Designing a minibinder against a YdhG-like domain

A protein surface that mixes aromatic rings with positive charges poses a chemical problem. Rings favor being covered, while charged and polar groups are costly to pull out of water unless they find new partners. The target here, a YdhG-like domain-containing protein from Cytophagales, offers such a mixture across its strands and loops.

The target sequence is: MYLSQIRVASLPPNIVGMKTLDNFYASLPDATQSCLLALRDLILAQSERLTPAWKWNTPFFDYKGRYLFYLSARHKKLDCPYIGVVNGNEFDHPALTLGNRAQIKIMFINPEEDLPVEQITEVLQLAMAQRDQPNSRT

The starting binder, a helical miniprotein of 69 residues, is: MTLIEKMLENNKDFKREFNKAIKILRRIKDDEEFEEALEEITMFFRIEFNLDPDETADLYLRLKKKVRE

This is the structural model for those sequences.
């Protein structure tokens, strides 16, 4: 399927198929499911301006109408969950890593331990504060 | 070097589709149509090139930035 066909119709389904947000969480192993649901609740608790979204088969969270966070159940190399921060390159926190990305930082989460709520909250608040600053787009 | 940069340098199909995507996106004037097309194109890359969520999100941002150049 070539990109030239996108403007008229949706892309054909991939080999795996499309999933819904509820099915994404429901299909996870117990420890990972508990971890991601707790992360979802913690993220949504930070601000009334955060809303859940479903994009690219991934749970996203919009801040003031723009993608800011997402959750992944499994990093392909470290095999653990992580929080993604869109435009995380614009600020620093010890729990965030850039890795092989240009504009996305991630925070790894151990699903077998209690959430590091203080560190996570610091990351979430810094990201929203960065988005709340005036941005110049040229 | 980022993964997306490596793919642009080393994968002819990725580079071809990336350049096509830029041309398509630059012709779209309506903001809502642009965002819808960008999201659909991003999903195409995620599926066709087997991208993980972090790579997918990074590609989304790179396409958006490149169109604005």
């Amino acid at each position: 399927m070539y990109l030239s066909q996108i403007r008229v119709a949706s892309l054909p389904p991939n080999i795996v198929g499309m999933k819904t947000l509820d099915n994404f969480y429901a299909s996870l192993p117990d420890a990972t499911q508990s971890c991601l649901l707790a992360l979802r609740d913690l993220i949504l608790a930070q601000s009334e301006r955060l809303t859940p979204a479903w994009k690219w088969n991934t749970p996203f969270f919009d801040y003031k109408g723009r993608y800011l966070f997402y959750l992944s159940a499994r990093h392909k190399k470290l095999d653990c969950p992580y929080i993604g921060v869109v435009n995380g390159n614009e600020f620093d926190h010890p729990a965030l890593t850039l890795g092989n990305r240009a504009q996305i930082k991630i925070m790894f989460i151990n699903p077998e331990e209690d959430l590091p709520v203080e560190q996570i909250t610091e990351v979430l608040q810094l990201a929203m504060a960065q988005r709340d600053q005036p941005n110049s787009r040229t | 070097m980022t993964l997306i940069e490596k793919m642009l340098e080393n994968n002819k199909d990725f580079k071809r589709e990336f350049n096509k995507a830029i041309k398509i996106l630059r012709r779209i004037k309506d903001d809502e149509e642009f965002e819808e097309a960008l999201e659909e194109i991003t999903m195409f890359f995620r599926i066709e090139f087997n991208l993980d969520p972090d790579e997918t999100a990074d590609l989304y941002l790179r396409l958006k930035k490149k169109v604005r150049e």

Every structure and outcome below is computed, a model's view of the interface with no lab measurement behind it. Each variant is compared with the parent sequence, the best design up to that point.

The first substitution is D58L. The binder's Asp58, in helix 4, lies against the target's Arg101, Ala102 and Ile104 and hydrogen bonds to the backbone of Ala102 and Gln103. Here's the deal with this variant: it is predicted to bind far worse. No reliable bound structure emerges. Leucine is similar in size but cannot accept hydrogen bonds, which probably leaves that backbone without a partner.

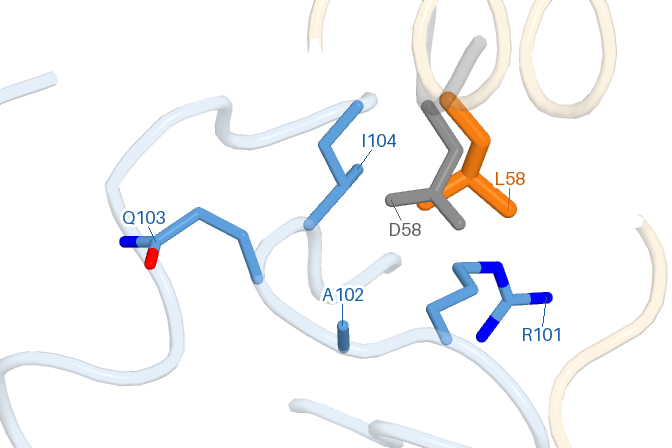
D58L near the target's Arg101, Ala102, Gln103 and Ile104, with the old side chain gray, the new one orange and target residues blue. The close-ups each come from a single predicted structure, whose polar contacts are dashed; the text goes by what most predictions agree on, which may be fewer bonds.

D52N alters the loop before helix 4, where the binder's Asp52 forms a salt bridge with the target's Lys76. Compared with the parent sequence, it produces looser predicted binding. Asn52 makes no lasting contact, and the binder's Glu55 loses its own bridge to Lys76. New hydrogen bonds elsewhere do not compensate. Since the shape hardly changes, the missing charge is the likely cause.

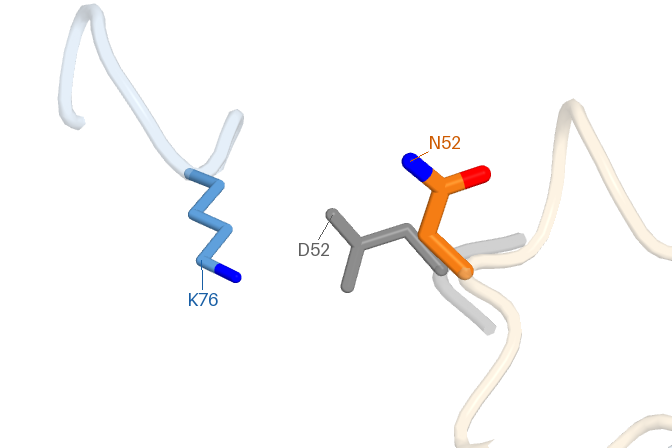
D52N beside the target's Lys76.

M43S+T56Y changes two binder residues that rest against the target's Trp56, one from helix 3 and one from helix 4. If both are applied, predicted binding stays about flat. The binder shifts, and Ser43 only grazes the tryptophan, while Tyr56 lies against it and hydrogen bonds to its backbone and to the target's Thr58. Gains and losses may cancel, and the parent sequence is kept.

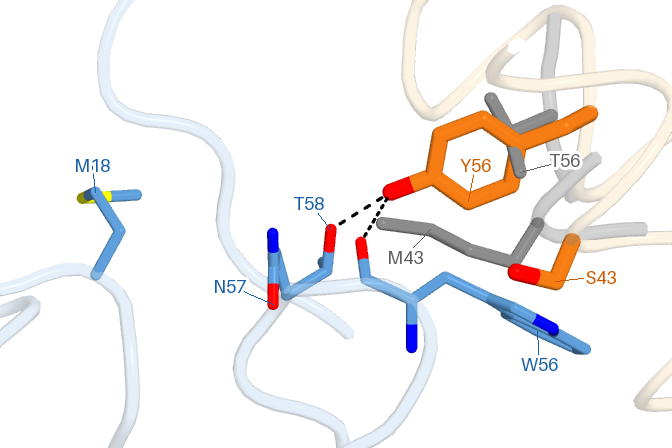
M43S+T56Y with the target's Met18, Trp56, Asn57 and Thr58.

I28M replaces a binder loop residue that has no regular contact with the target. For this variant, the computed affinity holds roughly steady. Met28 just brushes the target's Met1, apparently too peripheral a contact to matter, and the substitution is not retained.

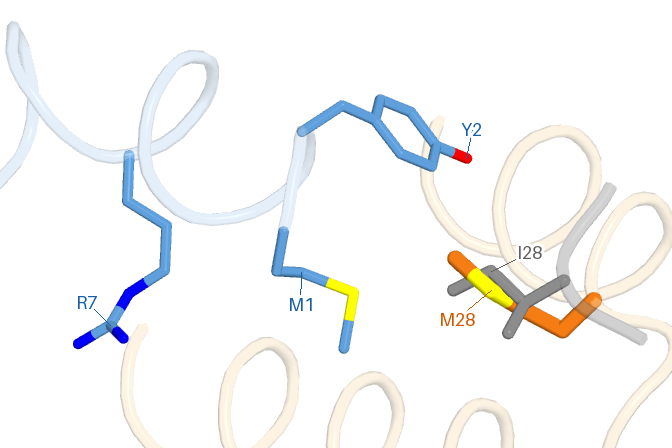
I28M near the target's Met1, Tyr2 and Arg7.

M43F+P53Q swaps the binder's Met43, next to the target's Trp56, and its Pro53, which sits against the target's Thr58, Tyr70 and Ser72. Predicted affinity afterward stands far below that of the parent sequence. Phe43 reaches the target's Asn57 and Gln53 adds a hydrogen bond to Ser72, but the binder's Leu3 and Asp58 lose their hydrogen bonds to the backbone of the target's Asn100 and Ala102. Either larger side chain might be levering the binder away from that loop.

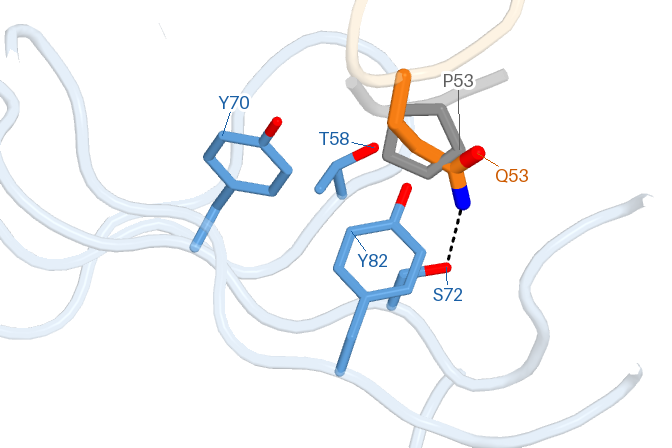
P53Q with the target's Thr58, Tyr70, Ser72 and Tyr82.

D58F returns to the binder aspartate that hydrogen bonds to the target's Ala102 and Gln103. This variant is expected to bind much worse, and the model cannot place it with confidence. A phenyl ring adds bulk and, like leucine, offers the backbone no acceptor.

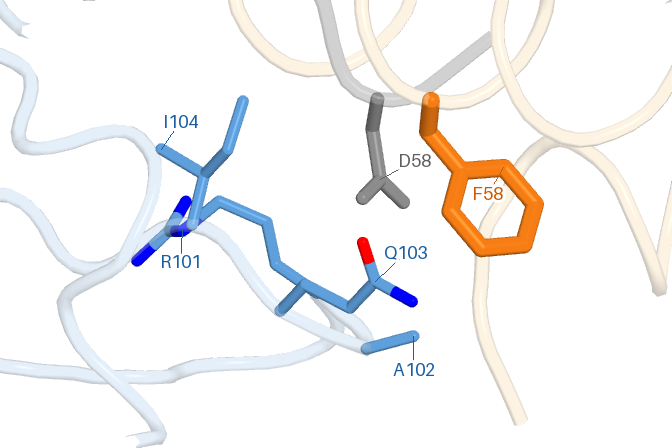
D58F near the target's Arg101, Ala102, Gln103 and Ile104.

D58H puts a polar ring in place of the same aspartate at the same target loop. Against the parent sequence, it gives far looser predicted binding, again without a dependable structure. Histidine can hydrogen bond, so polarity alone seems insufficient. The loop probably prefers the charge and geometry of a carboxylate.

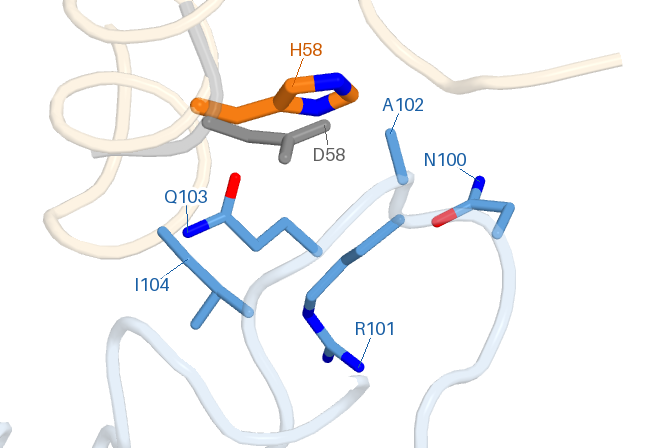
D58H beside the target loop from Asn100 to Ile104.

M43V+R46E+Y60M alters three binder residues around the target's Trp56. All touch it, with Arg46 also hydrogen bonding to its backbone and Tyr60 also meeting the target's Tyr67. When these are applied, predicted binding drops sharply and no trustworthy complex forms. Stripping so much from around the tryptophan is a plausible cause, though no single substitution can be blamed.

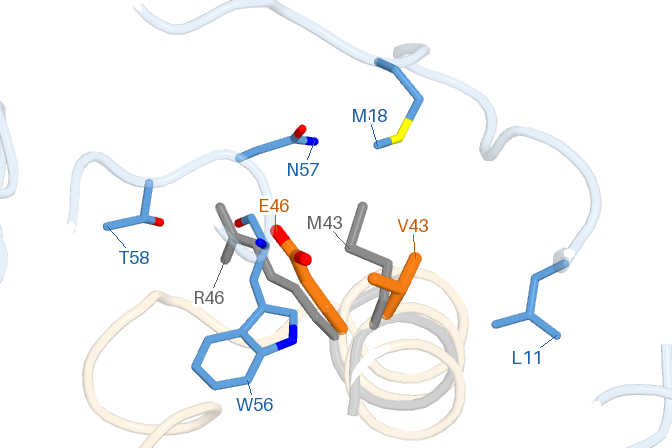
M43V+R46E laid onto the parent's pose, with the target's Leu11, Met18, Trp56, Asn57 and Thr58.

T56I exchanges the hydroxyl of the binder's Thr56, a neighbor of the target's Trp56, for a longer hydrocarbon branch. The modelled affinity declines steeply, leaving no credible bound structure to explain why. Size alone is an unlikely reason, since tyrosine is tolerated here alongside M43S. Both threonine and tyrosine carry a hydroxyl, which may matter.

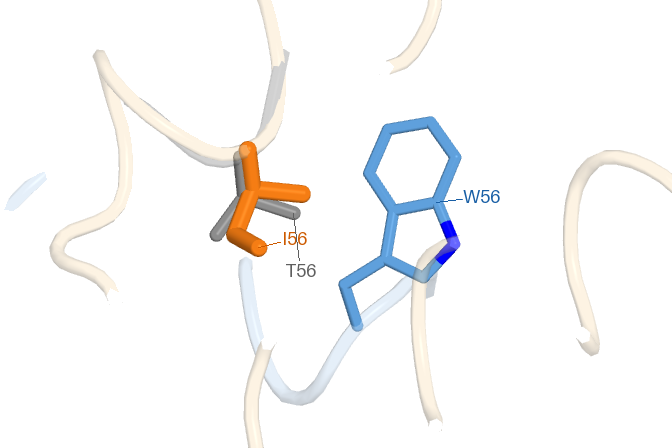
T56I laid onto the parent's pose, next to the target's Trp56.

In F44G+D54E, the binder's Phe44 starts out against the target's Leu11, and its Asp54 touches the target's Tyr82 and forms a salt bridge with Arg101. Computed affinity ends up far below the parent's. Gly44 touches nothing consistently, and Glu54 hydrogen bonds to the target's Tyr70 and Tyr82 but gives up the bridge. The binder shifts, and its Glu39 loses hydrogen bonds to the target's Trp56 and Tyr67. Glycine may weaken helix 3, or the longer acid may displace helix 4.

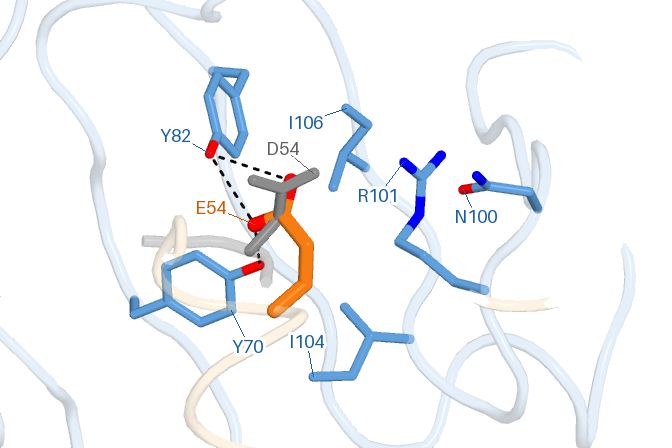
D54E among the target's Tyr70, Tyr82, Asn100, Arg101, Ile104 and Ile106.

E39L+M43V+D58W replaces the binder's Met43 and Asp58, with their contacts to the target's Trp56 and its loop around Ala102, and also Glu39. That glutamate forms a salt bridge with the target's Lys55 and hydrogen bonds to Tyr67 and, through its own backbone, to Trp56. The variant is predicted to bind far worse, with no convincing placement. Losing the acid at 58 could be enough, so this says little about the other positions.

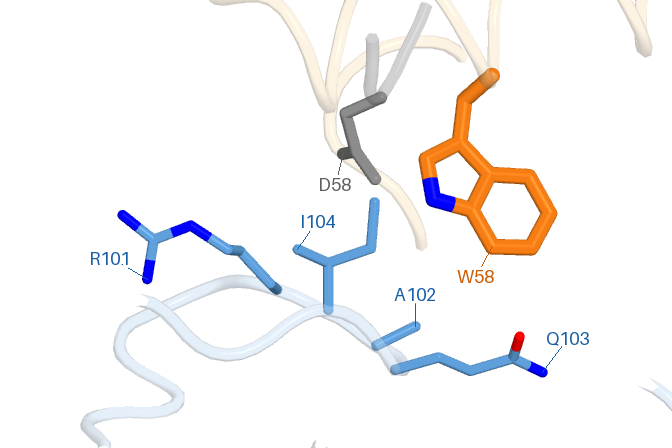
D58W near the target's Arg101, Ala102, Gln103 and Ile104.

I28V+F44I+P53K changes the binder's noncontacting Ile28, its Phe44 by the target's Leu11, and its Pro53 by the target's Thr58, Tyr70 and Ser72. Relative to the parent sequence, it produces much looser predicted binding and no settled structure. Proline suits the start of a helix, and lysine brings length and positive charge to an already basic site, but the other substitutions may contribute.

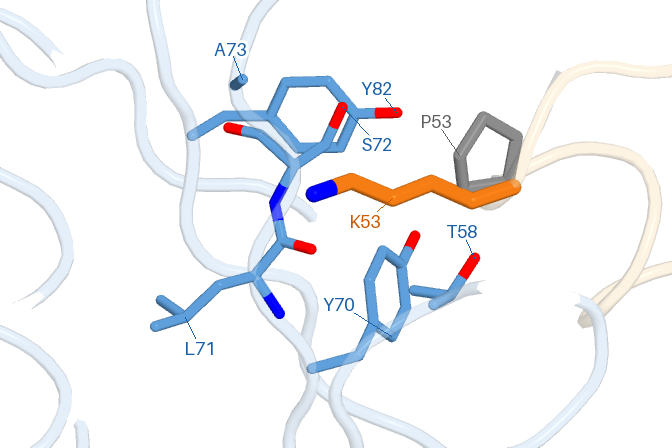
P53K laid onto the parent's pose, with the target's Thr58, Tyr70, Leu71, Ser72, Ala73 and Tyr82.

M43F+I47M+D58F combines changes at the binder's Met43, beside the target's Trp56, at Ile47, which has no stable target contact, and at the loop-binding Asp58. With these applied, expected binding falls a long way and the complex becomes uncertain. D58F does this by itself, so the others cannot be judged.

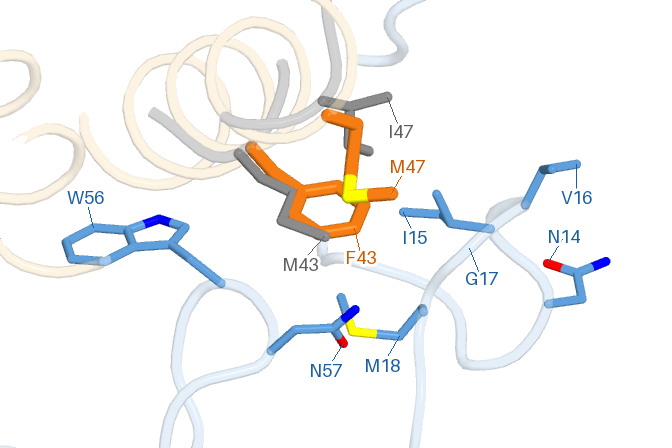
M43F+I47M near the target's Asn14 to Met18, Trp56 and Asn57.

T2D+A37R+D58E alters the binder's Thr2, which touches the target's Asn100 and Ala102, its noncontacting Ala37, and again Asp58 at the target loop. For this variant, predicted affinity improves, and it becomes the parent sequence. Glu58 keeps the aspartate's contacts and adds a hydrogen bond to the backbone of the target's Ile104. Asp2 stays by Ala102, and Arg37 skims the target's Ile6. A carboxylate with longer reach is an attractive explanation, although the three substitutions share the credit.

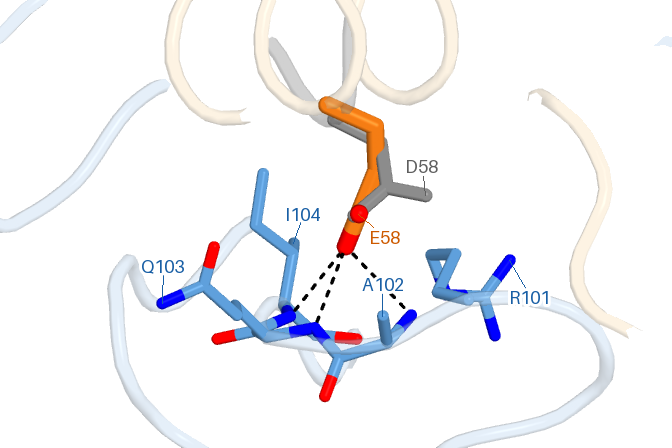
D58E with the target's Arg101, Ala102, Gln103 and Ile104.

Y60R replaces the binder tyrosine that lies against the target's Trp56 and Tyr67. Predicted affinity after it stands below that of the new parent sequence. Arg60 touches the same rings, but the binder's Glu39 loses its backbone hydrogen bond to Trp56 and its close packing with the target's Lys55. A flexible cation probably supports this cluster less well than an aromatic ring.

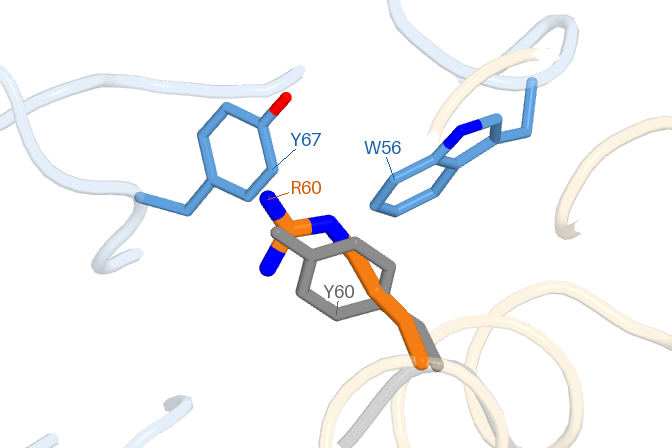
Y60R with the target's Trp56 and Tyr67.

In L3M+E40D, the binder's Leu3 begins against the target's Asn100 and Arg101, with a backbone-to-backbone hydrogen bond to Asn100, and its Glu40 touches the target's Leu11. The verdict is that this variant is predicted to bind better, and both substitutions carry forward. Met3 keeps the leucine's contacts, Asp40 leaves the target, and the binder's Glu39 settles against the target's Trp56. Some contacts with the target's N-terminal residues disappear, and the gain has no clear structural explanation.

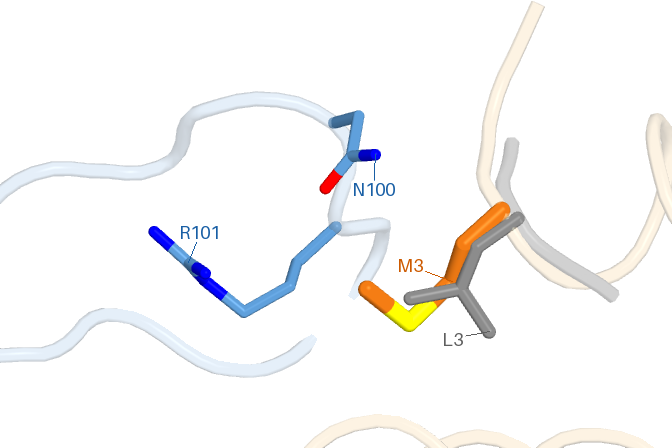
L3M beside the target's Asn100 and Arg101.

M43E puts an acid where the binder's Met43 meets the target's Trp56. Compared with the parent sequence, it produces tighter predicted binding and is carried forward. Glu43 still lies against the ring, and the binder's Arg46 gains contact with the target's Asn57. The glutamate's methylene groups may cover the tryptophan while its charge steadies Arg46, one helical turn away.

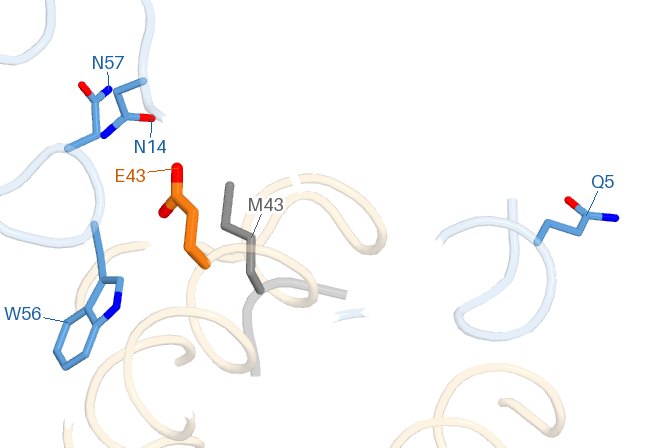
M43E with the target's Gln5, Asn14, Trp56 and Asn57.

E39W replaces the binder glutamate that bridges to the target's Lys55, hydrogen bonds to Tyr67 and, through its backbone, to Trp56, and nestles against all three. If it is applied, predicted binding goes down sharply. Trp39 keeps only a packing contact with Trp56. An extra ring apparently cannot repay the lost salt bridge and hydrogen bonds, so the parent sequence stands.

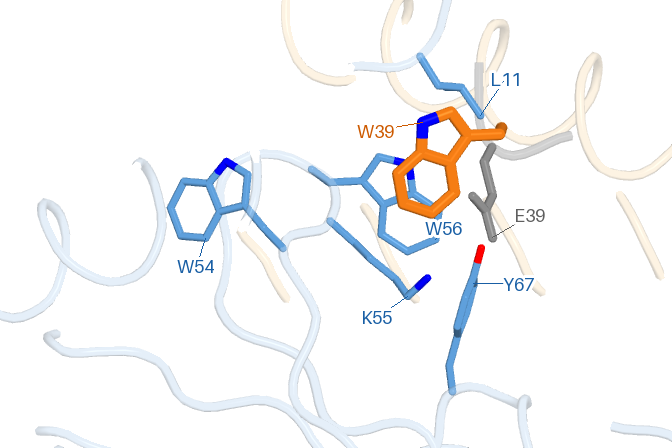
E39W among the target's Leu11, Trp54, Lys55, Trp56 and Tyr67.

The best design overall is T2D+L3M+A37R+E40D+M43E+D58E, which has a confidently modelled interface and is predicted to bind far better than the start.

Its sequence is: MDMIEKMLENNKDFKREFNKAIKILRRIKDDEEFEERLEDITEFFRIEFNLDPDETAELYLRLKKKVRE

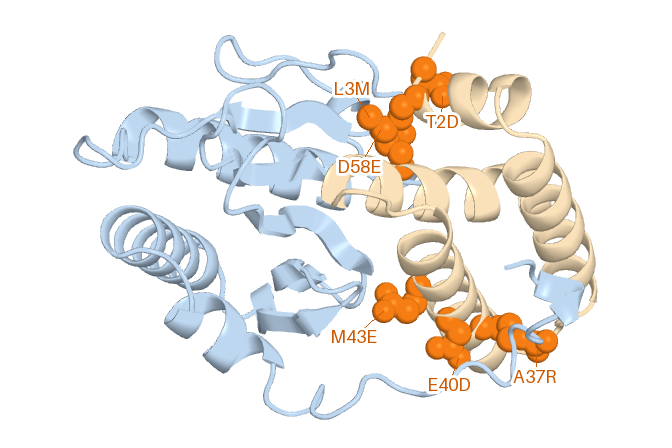
The whole final complex, with the target pale blue, the binder pale orange and side chains that differ from the start as orange spheres.

The predictions favor a binder that sets carboxylates at specific points around the target's aromatic surface. Binder position 58 needs an acid facing the target backbone from Ala102 to Ile104, with glutamate in the best design. The binder's Glu39 pairs with the target's Lys55 and Tyr67, its Asp52 and Glu55 with Lys76, and its Asp54 with Arg101.

Around the target's Trp56, the predictions favor tyrosine over arginine at binder position 60, threonine over isoleucine at 56, and glutamate over methionine at 43. The binder's Pro53, Phe44 and Arg46 are sensible to keep, though they are only ever changed in combinations. Above all, the predictions argue against trading the acids at 39, 52 and 58 for neutral or bulky side chains, even where an aromatic or hydrophobic neighbor makes the swap look inviting.